# Shaping a minibinder against a PARP-type domain

Our target comes from a PARP-type domain-containing protein of Pseudomonadota: MNFSIKVRVPSRAEASAHLKQPGEAVIVDRKGPRWLIMLCPCGCGSELPVNLDRRTGPAWRLYESPKGASVYPSVWRDTDCKSHFIILRNKILLFGPRGDDWWLDEEELGESELRDRVLETLSAREQSIEEISDRIAGSVPWDVLRCCRKLCRNGKAIEGSDLSKGRFRRR

Our starting point is this 72-residue minibinder: MKGTANVVYNKEKQQVEIILKAENPLGKKMEEPIILNVSTEEKRKKAIQILELLRADFYIDGLEKVIEELKQ

The predicted pose of the binder on its target:
Amino acid sequence: MNFSIKVRVPSRAEASAHLKQPGEAVIVDRKGPRWLIMLCPCGCGSELPVNLDRRTGPAWRLYESPKGASVYPSVWRDTDCKSHFIILRNKILLFGPRGDDWWLDEEELGESELRDRVLETLSAREQSIEEISDRIAGSVPWDVLRCCRKLCRNGKAIEGSDLSKGRFRRR
Amino acid sequence: MKGTANVVYNKEKQQVEIILKAENPLGKKMEEPIILNVSTEEKRKKAIQILELLRADFYIDGLEKVIEELKQ
């Protein structure tokens, strides 16, 4: 299923008029992105508010690049349909009862050029995939993780253990 | 801190069940497991792709073993 940001508006009240199809979204922007308001990809008709404003508390991360928009981590809400989905490069991977038979192309998971940039970003201190992704324009945490895991297999990086699992440093 | 998950391959039902102990950014706990049908080779390949993506979201115990079993 496709994900699309239709428009940016200054007020949450303006969002509903722009949402016509499942997977369409509007960014509410007031001194920076505040909300992503989207029609639930399951087709139930619910408008899902996704907080983007880390200044006010825990939030999802919006990543935008020429390859498309992504929202990290996976999205799920307390709605009747209980939809759970991943938004990655303008695609929605929907889980659960209404989310059968979806697929990502191998190219959309590709990251060879990104792997070199990840290696350059690693240091003696452990970093999370989110921290690494924030330092590499155009990257997303899903791709950074794949790169880090390949670097570990090649002996160039080390993943932390126990509570540091998912954090990476240069060997 | 990421939440954790356990993964179970139910060969009788041909399903992979992902049991989350996690909260979204709003602090809402996941109450429903993610159920992946793996009854065909195509569905097994899709399930592996999903498990690898979810590895970024969660610390998933038993993931490598289940992926290897799905490739058989």

Let's walk across the site. A binder loop lies against the target's Pro58, Trp60, Pro73 and Trp76, and a strand meets target His84 and Phe95. The binder's first helix reaches target Tyr72, Ser74, Trp142 and Leu145, while its second pairs charges with target Arg149.

Every structure and outcome we discuss is computed rather than measured. Substitutions are always in the binder, and each trial starts from the best design so far.

## Lys28 to Tyr, Glu42 to Ala

Loop residue Lys28 forms a salt bridge with target Asp78, and Glu42, in the first helix, grazes target Trp103. Carrying tyrosine and alanine instead, the modelled complex appears less stable than the starting one. Tyr28 gains a backbone hydrogen bond to target Trp76, but that may not repay the lost charge pair.

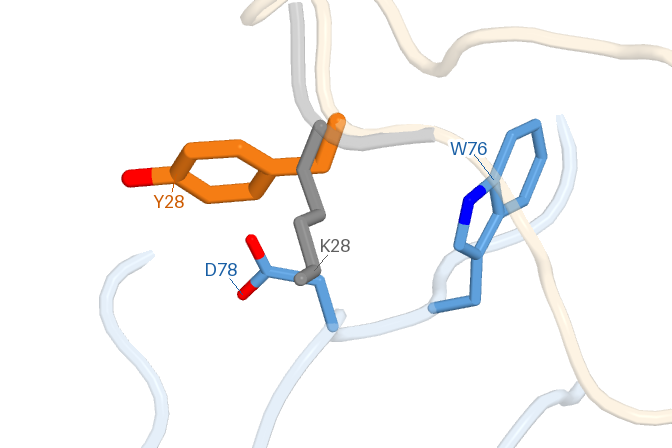
Lys28 to Tyr, old side chain gray and new orange, beside target Trp76 and Asp78 in blue. These views use one predicted model apiece and draw its polar contacts as dashes; the text counts only contacts that most of the models share.

## Leu20 to Ala, Pro25 to Lys, Leu53 to Phe

Strand residue Leu20 brushes target His84, loop residue Pro25 covers the patch around target Trp60, and helical Leu53 rests on target Ile86 and Trp142. Consider these substitutions, which together worsen predicted binding sharply. No reliable placement of the binder emerges, so we have no contacts to explain why.

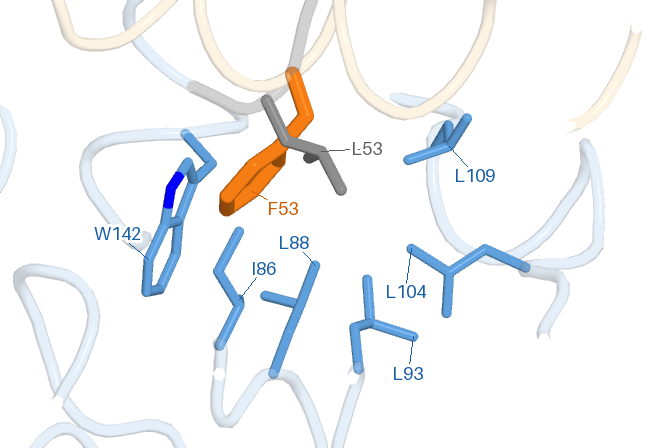
Leu53 to Phe, overlaid on the earlier pose, with target Ile86, Leu88 and Trp142.

## Leu53 to Phe, Phe58 to Asp

Now Leu53 changes alongside Phe58, a loop residue that skims target Ser74. This pair likely makes a far looser binder, with its position again unresolved in the prediction. Phe53 is the shared suspect, though neither trial isolates it.

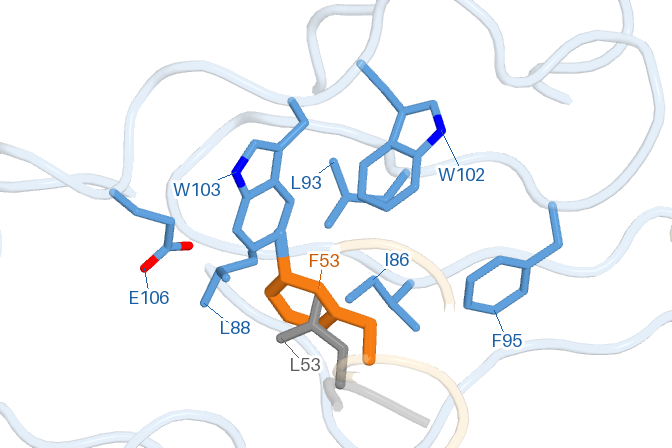
Leu53 to Phe among target Ile86, Leu88, Leu93 and Phe95.

## Met30 to Lys, Glu52 to Val, Arg55 to Tyr

Loop residue Met30 touches target Trp76 and His84. In the first helix, Glu52 hardly reaches target Arg149, while Arg55 lies against that arginine and target Leu145. The model suggests that the three substitutions leave affinity higher than before, and we carry them forward.

Lys30 keeps target His84, Val52 settles against target Arg149, and Tyr55 holds target Leu145 while hydrogen bonding to target Glu159. Removing a positive charge beside another plausibly helps, but the credit belongs to the set.

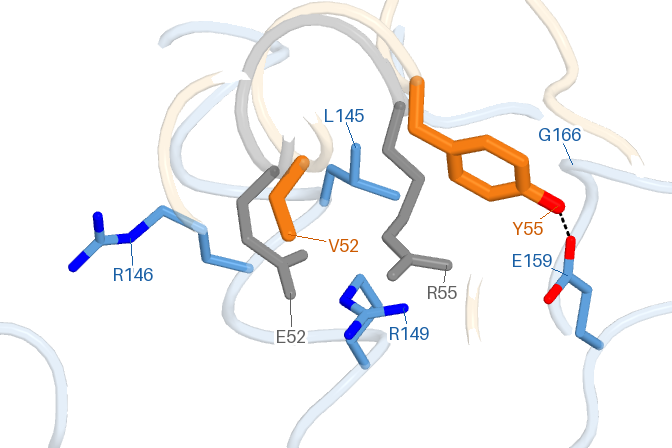
Arg55 to Tyr and Glu52 to Val near target Leu145, Arg149 and Glu159.

## Leu54 to Asn, Asp57 to Gln

In the same helix, Leu54 leans on target Phe95. Asp57 touches target Pro73 and hydrogen bonds to both backbone and side chain of target Ser74. With two amides in their place, the computed complex appears much less stable than the best design so far. It has no dependable arrangement; we can only infer that a greasy contact or a precise polar fit is disturbed.

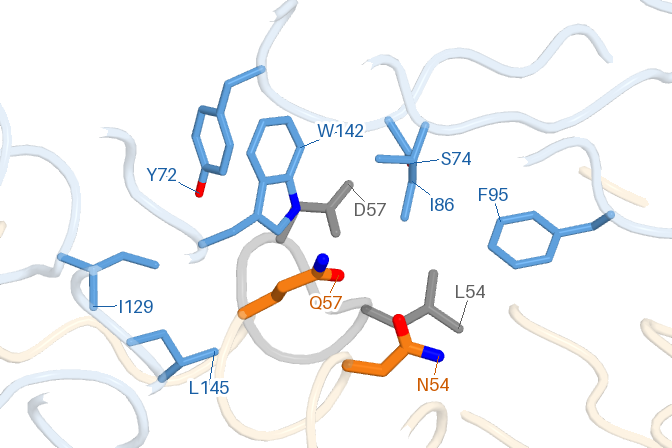
Asp57 to Gln and Leu54 to Asn, overlaid on the earlier pose, with target Ser74 and Phe95.

## Leu26 to Met, Glu32 to Gln, Glu64 to Leu

In the loop, Leu26 meets target Trp60 and Glu32 now only grazes target Lys82. Glu64, in the second helix, forms a salt bridge with target Arg149. Take these substitutions together, and predicted binding worsens greatly. Met26 retains its partner and Gln32 finds target His84, but Leu64 has no lasting contact. The missing salt bridge seems the likeliest cost.

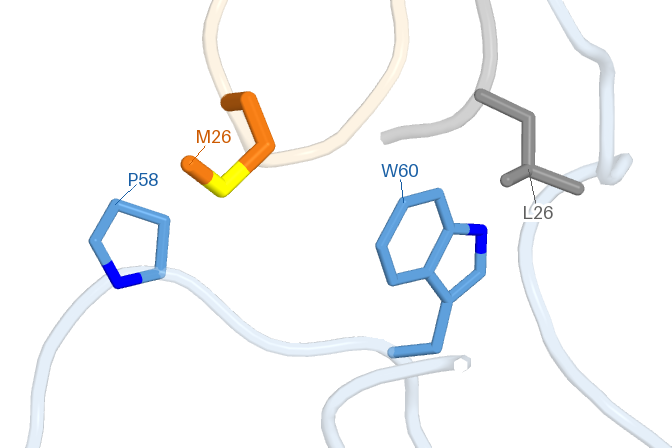
Leu26 to Met near target Pro58 and Trp60, with the old binder overlaid on the new pose.

## Lys46 to Val, Ala56 to Leu, Asp57 to Val

Along the first helix, Lys46 hydrogen bonds to target Asp100's backbone, and Asp57 holds target Ser74. Ala56 nestles against target Trp142, its backbone hydrogen bonded to target Tyr72. The hydrophobic replacements are expected to make a far looser binder. No trustworthy pose results. Valine's side chain cannot hydrogen bond, and leucine may overfill alanine's space.

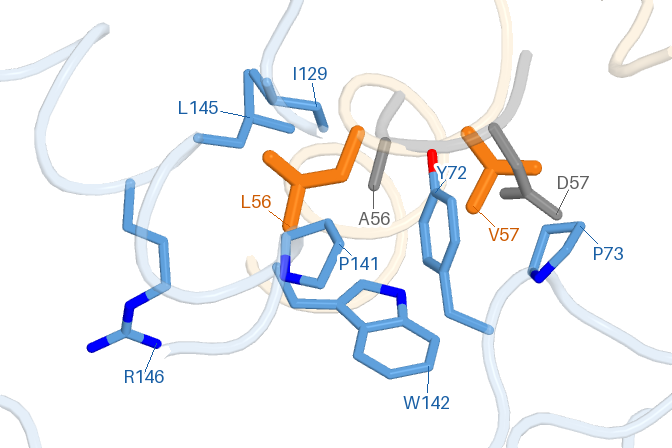
Asp57 to Val and Ala56 to Leu, overlaid on the earlier pose, with target Tyr72 and Trp142.

## Leu26 to Ile, Lys28 to Arg, Asp61 to Pro

Leu26 touches target Trp60, Lys28's backbone now hydrogen bonds to target Trp76, and strand residue Asp61 brushes target Lys165. With all three replaced, the model puts affinity lower than before. Ile26 keeps its partner, Arg28 touches target Asp78, and Pro61 makes no stable contact. The contacts explain little, though proline, lacking a backbone NH, may unsettle the strand.

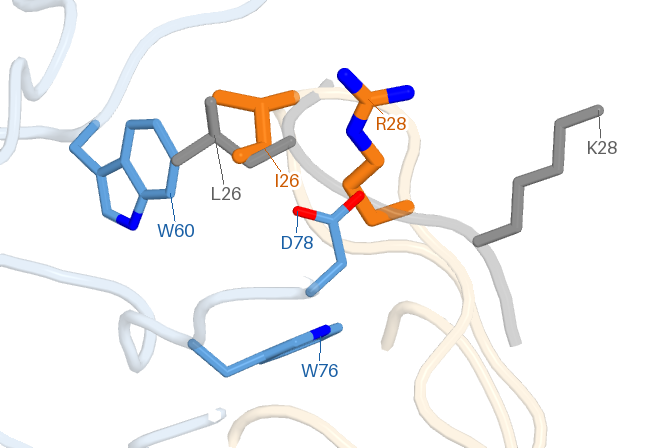
Leu26 to Ile and Lys28 to Arg near target Trp60, Trp76 and Asp78, with the old binder overlaid on the new pose.

## Pro25 to Phe, Ile50 to Ala

Pro25 currently rests on target Pro58 and Trp60, and helical Ile50 on target Phe95. Carrying phenylalanine and alanine, the modelled complex appears more stable than the best design so far, so both stay.

Phe25 spans target Pro58, Ala59, Trp60 and Pro73. Ala50 nearly lets go, yet binder Leu20, Ile34 and Leu36 gain contacts with target Trp76, His84 and Phe95, respectively. Perhaps the pair lets the strands settle closer.

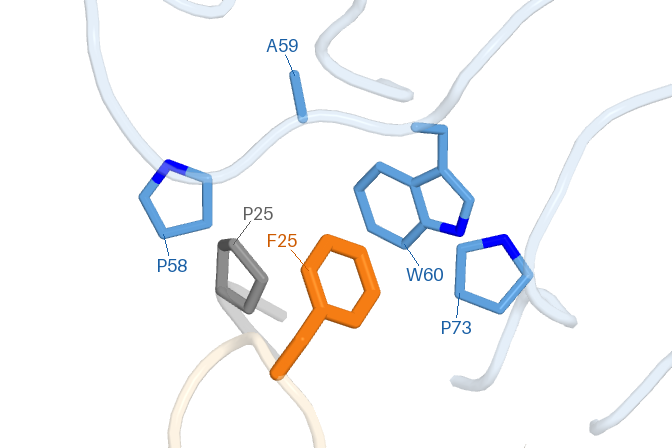
Pro25 to Phe near target Pro58, Trp60 and Pro73, with the old binder overlaid on the new pose.

## Glu31 to Lys, Leu53 to Tyr, Phe58 to Leu

Leu53 touches target Trp142, while loop residues Glu31 and Phe58 have no regular partner. Consider this trio of substitutions, which tends to worsen predicted binding. The loop positions remain unengaged. Tyr53 adds target Leu88, Leu93 and Leu104, plus a hydrogen bond to target Glu106, while binder Leu36 loses target Phe95. The ring may gain its contacts at the expense of fit elsewhere.

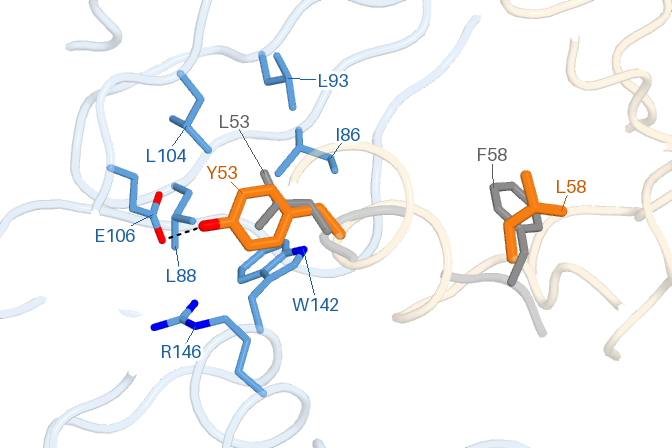
Leu53 to Tyr and Phe58 to Leu with target Leu88, Glu106 and Trp142.

## Leu26 to Gln, Glu42 to Lys

Leu26 lies on target Pro58 and Trp60, and Glu42 has no persistent contact. These substitutions are predicted to make the binder neither tighter nor looser, and we leave them behind. Gln26 still meets target Trp60 and Lys42 just reaches target Trp103, suggesting some tolerance at both positions.

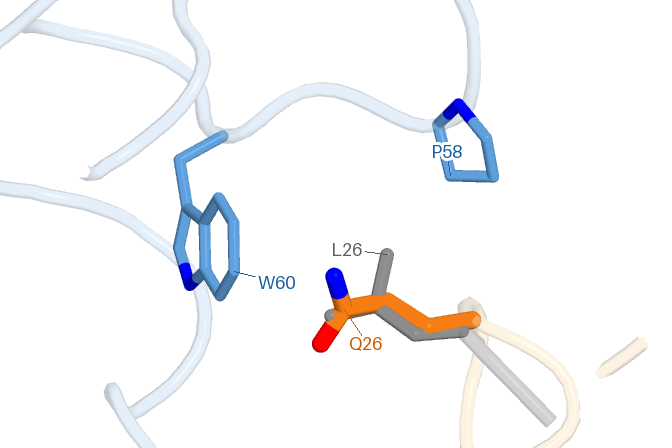
Leu26 to Gln beside target Pro58 and Trp60.

## Ile34 to Val, Leu53 to Phe, Tyr55 to Arg

Strand residue Ile34 spans target His84 and Phe95, Leu53 meets target Trp142, and Tyr55 engages target Leu145 and Glu159. The model suggests that replacing them leaves affinity far lower.

Val34 loses target His84, but Phe53 touches more hydrophobic residues and Arg55 forms a salt bridge with target Glu159. Those contacts hardly explain the drop. Notice, though, that an aromatic ring at 53 again accompanies a loss.

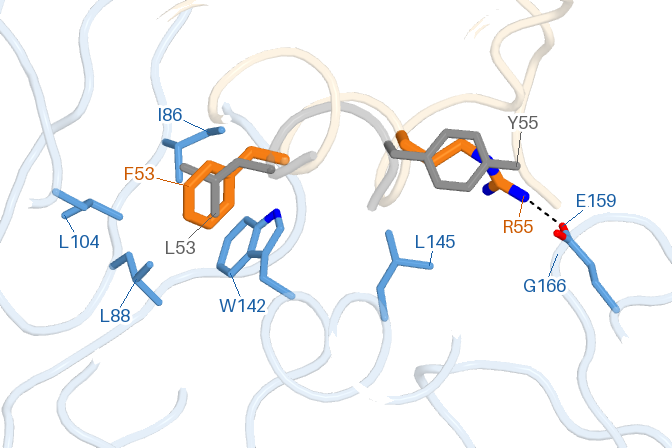
Leu53 to Phe and Tyr55 to Arg with target Trp142, Leu145 and Glu159.

## Ala56 to Tyr, Asp57 to Tyr

Ala56 still engages target Tyr72 and Trp142, and Asp57 target Pro73 and Ser74. Carrying two tyrosines, the computed complex appears far less stable. The binder finds no convincing position, perhaps because this snug spot cannot house the rings.

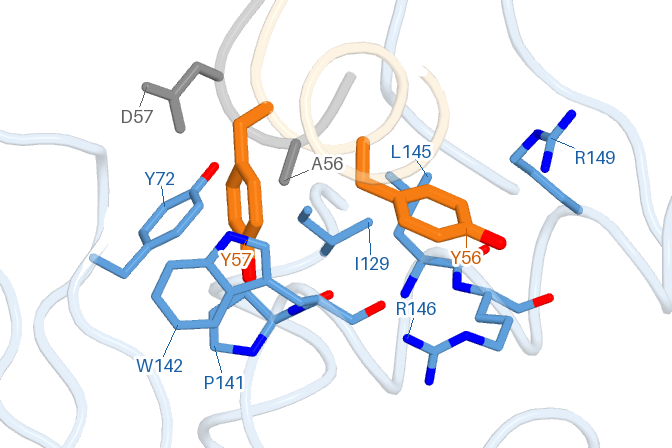
Asp57 to Tyr and Ala56 to Tyr, overlaid on the earlier pose, with target Tyr72 and Trp142.

## Glu32 to Pro, Asp57 to Ser

Here Glu32 has a salt bridge to target Lys82, and Asp57 its hydrogen bonds to target Ser74. Substitute both, and predicted binding tends to worsen. Ser57 preserves the hydrogen bonds but loses packing against target Pro73 and Ser74. Pro32 touches the lysine without pairing charges, and binder Phe25 slips off target Pro58 and Ala59. Any of these could contribute.

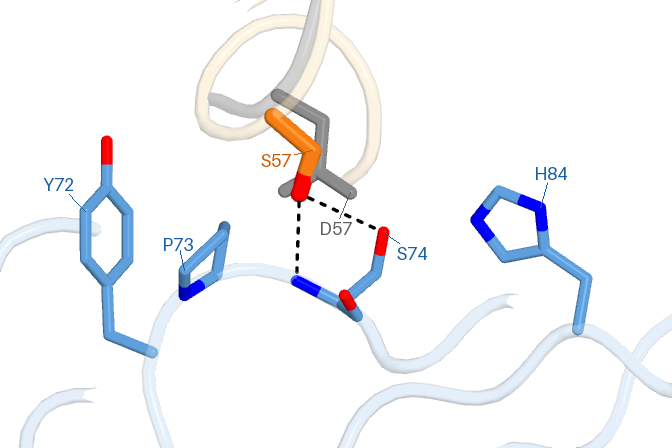
Asp57 to Ser beside target Pro73 and Ser74.

## Phe25 to Pro, Lys46 to Arg

Phe25 covers the patch around target Trp60, and Lys46 now leans on target Trp103. The substitutions likely leave the modelled binder about as tight, so we retain Phe25 and Lys46. Pro25 covers the same patch, and Arg46 adds a hydrogen bond to target Asp100's backbone. Either proline serves as well as phenylalanine, or arginine compensates.

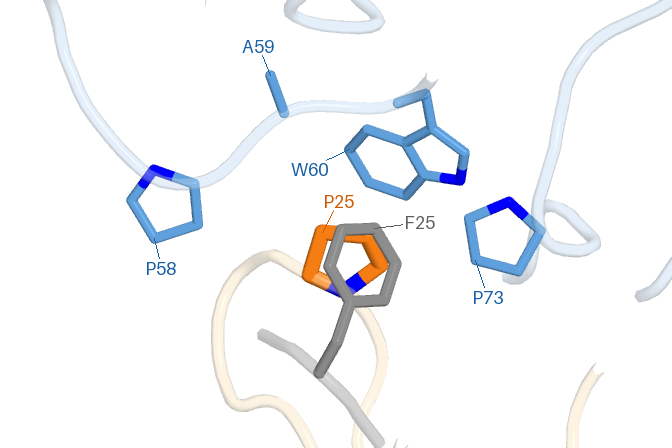
Phe25 to Pro with target Pro58, Ala59, Trp60 and Pro73.

## Lys30 to Tyr, Asp57 to Ser

Lys30 lies across target Trp76 and His84, with Asp57 against target Pro73 and Ser74. The model suggests that tyrosine and serine leave affinity much lower. Tyr30 trades target His84 for Asp78, and binder Leu26 loses target Pro58 and Trp60. Ser57 again keeps only the hydrogen bonds, so aspartate's shape or charge may matter too.

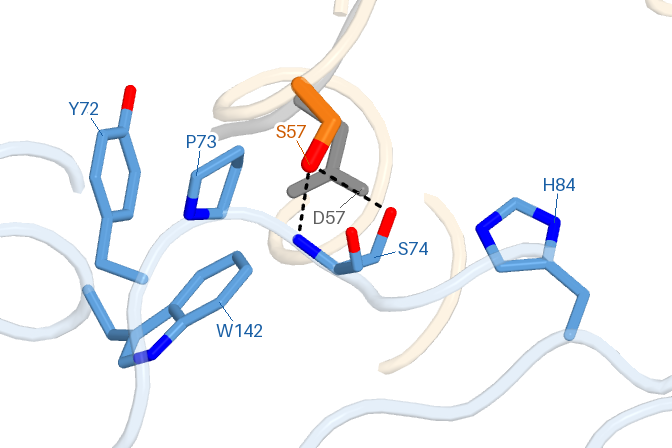
Asp57 to Ser with target Pro73, Ser74 and Trp142.

## What this target wants from a binder

The best design overall carries Pro25 to Phe, Met30 to Lys, Ile50 to Ala, Glu52 to Val and Arg55 to Tyr. It is predicted to bind better than the start, through a confidently modelled interface.

Here is its sequence: MKGTANVVYNKEKQQVEIILKAENFLGKKKEEPIILNVSTEEKRKKAIQALVLLYADFYIDGLEKVIEELKQ

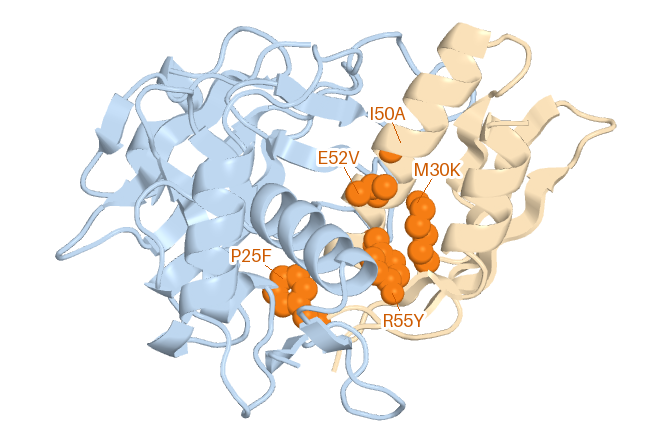
The final complex, target pale blue and binder pale orange, with side chains that differ from the start as orange spheres.

So what do we take away? Substitutions always come in groups here, so each preference is an inference. In the first helix, the predictions favor aliphatic Leu53 and small Ala56 against target Trp142, hydrophobic Leu54 on target Phe95, and short, acidic Asp57 at target Ser74. Around target Arg149, they favor neutral Val52 and Tyr55, with acidic Glu64 supplying the countercharge.

In the loop, they favor phenylalanine or proline at 25 over target Trp60, Lys30 along target Trp76 and His84, and Lys28 and Glu32 opposite target Asp78 and Lys82. Hydrophobic Leu20, Ile34 and Leu36 provide the strand contacts, with room for alanine at 50.

They disfavor aromatics at 53, bulk at 56, the tested replacements for Asp57, and surrendered salt bridges. And as position 53 reminds us, touching more of the target need not improve predicted binding.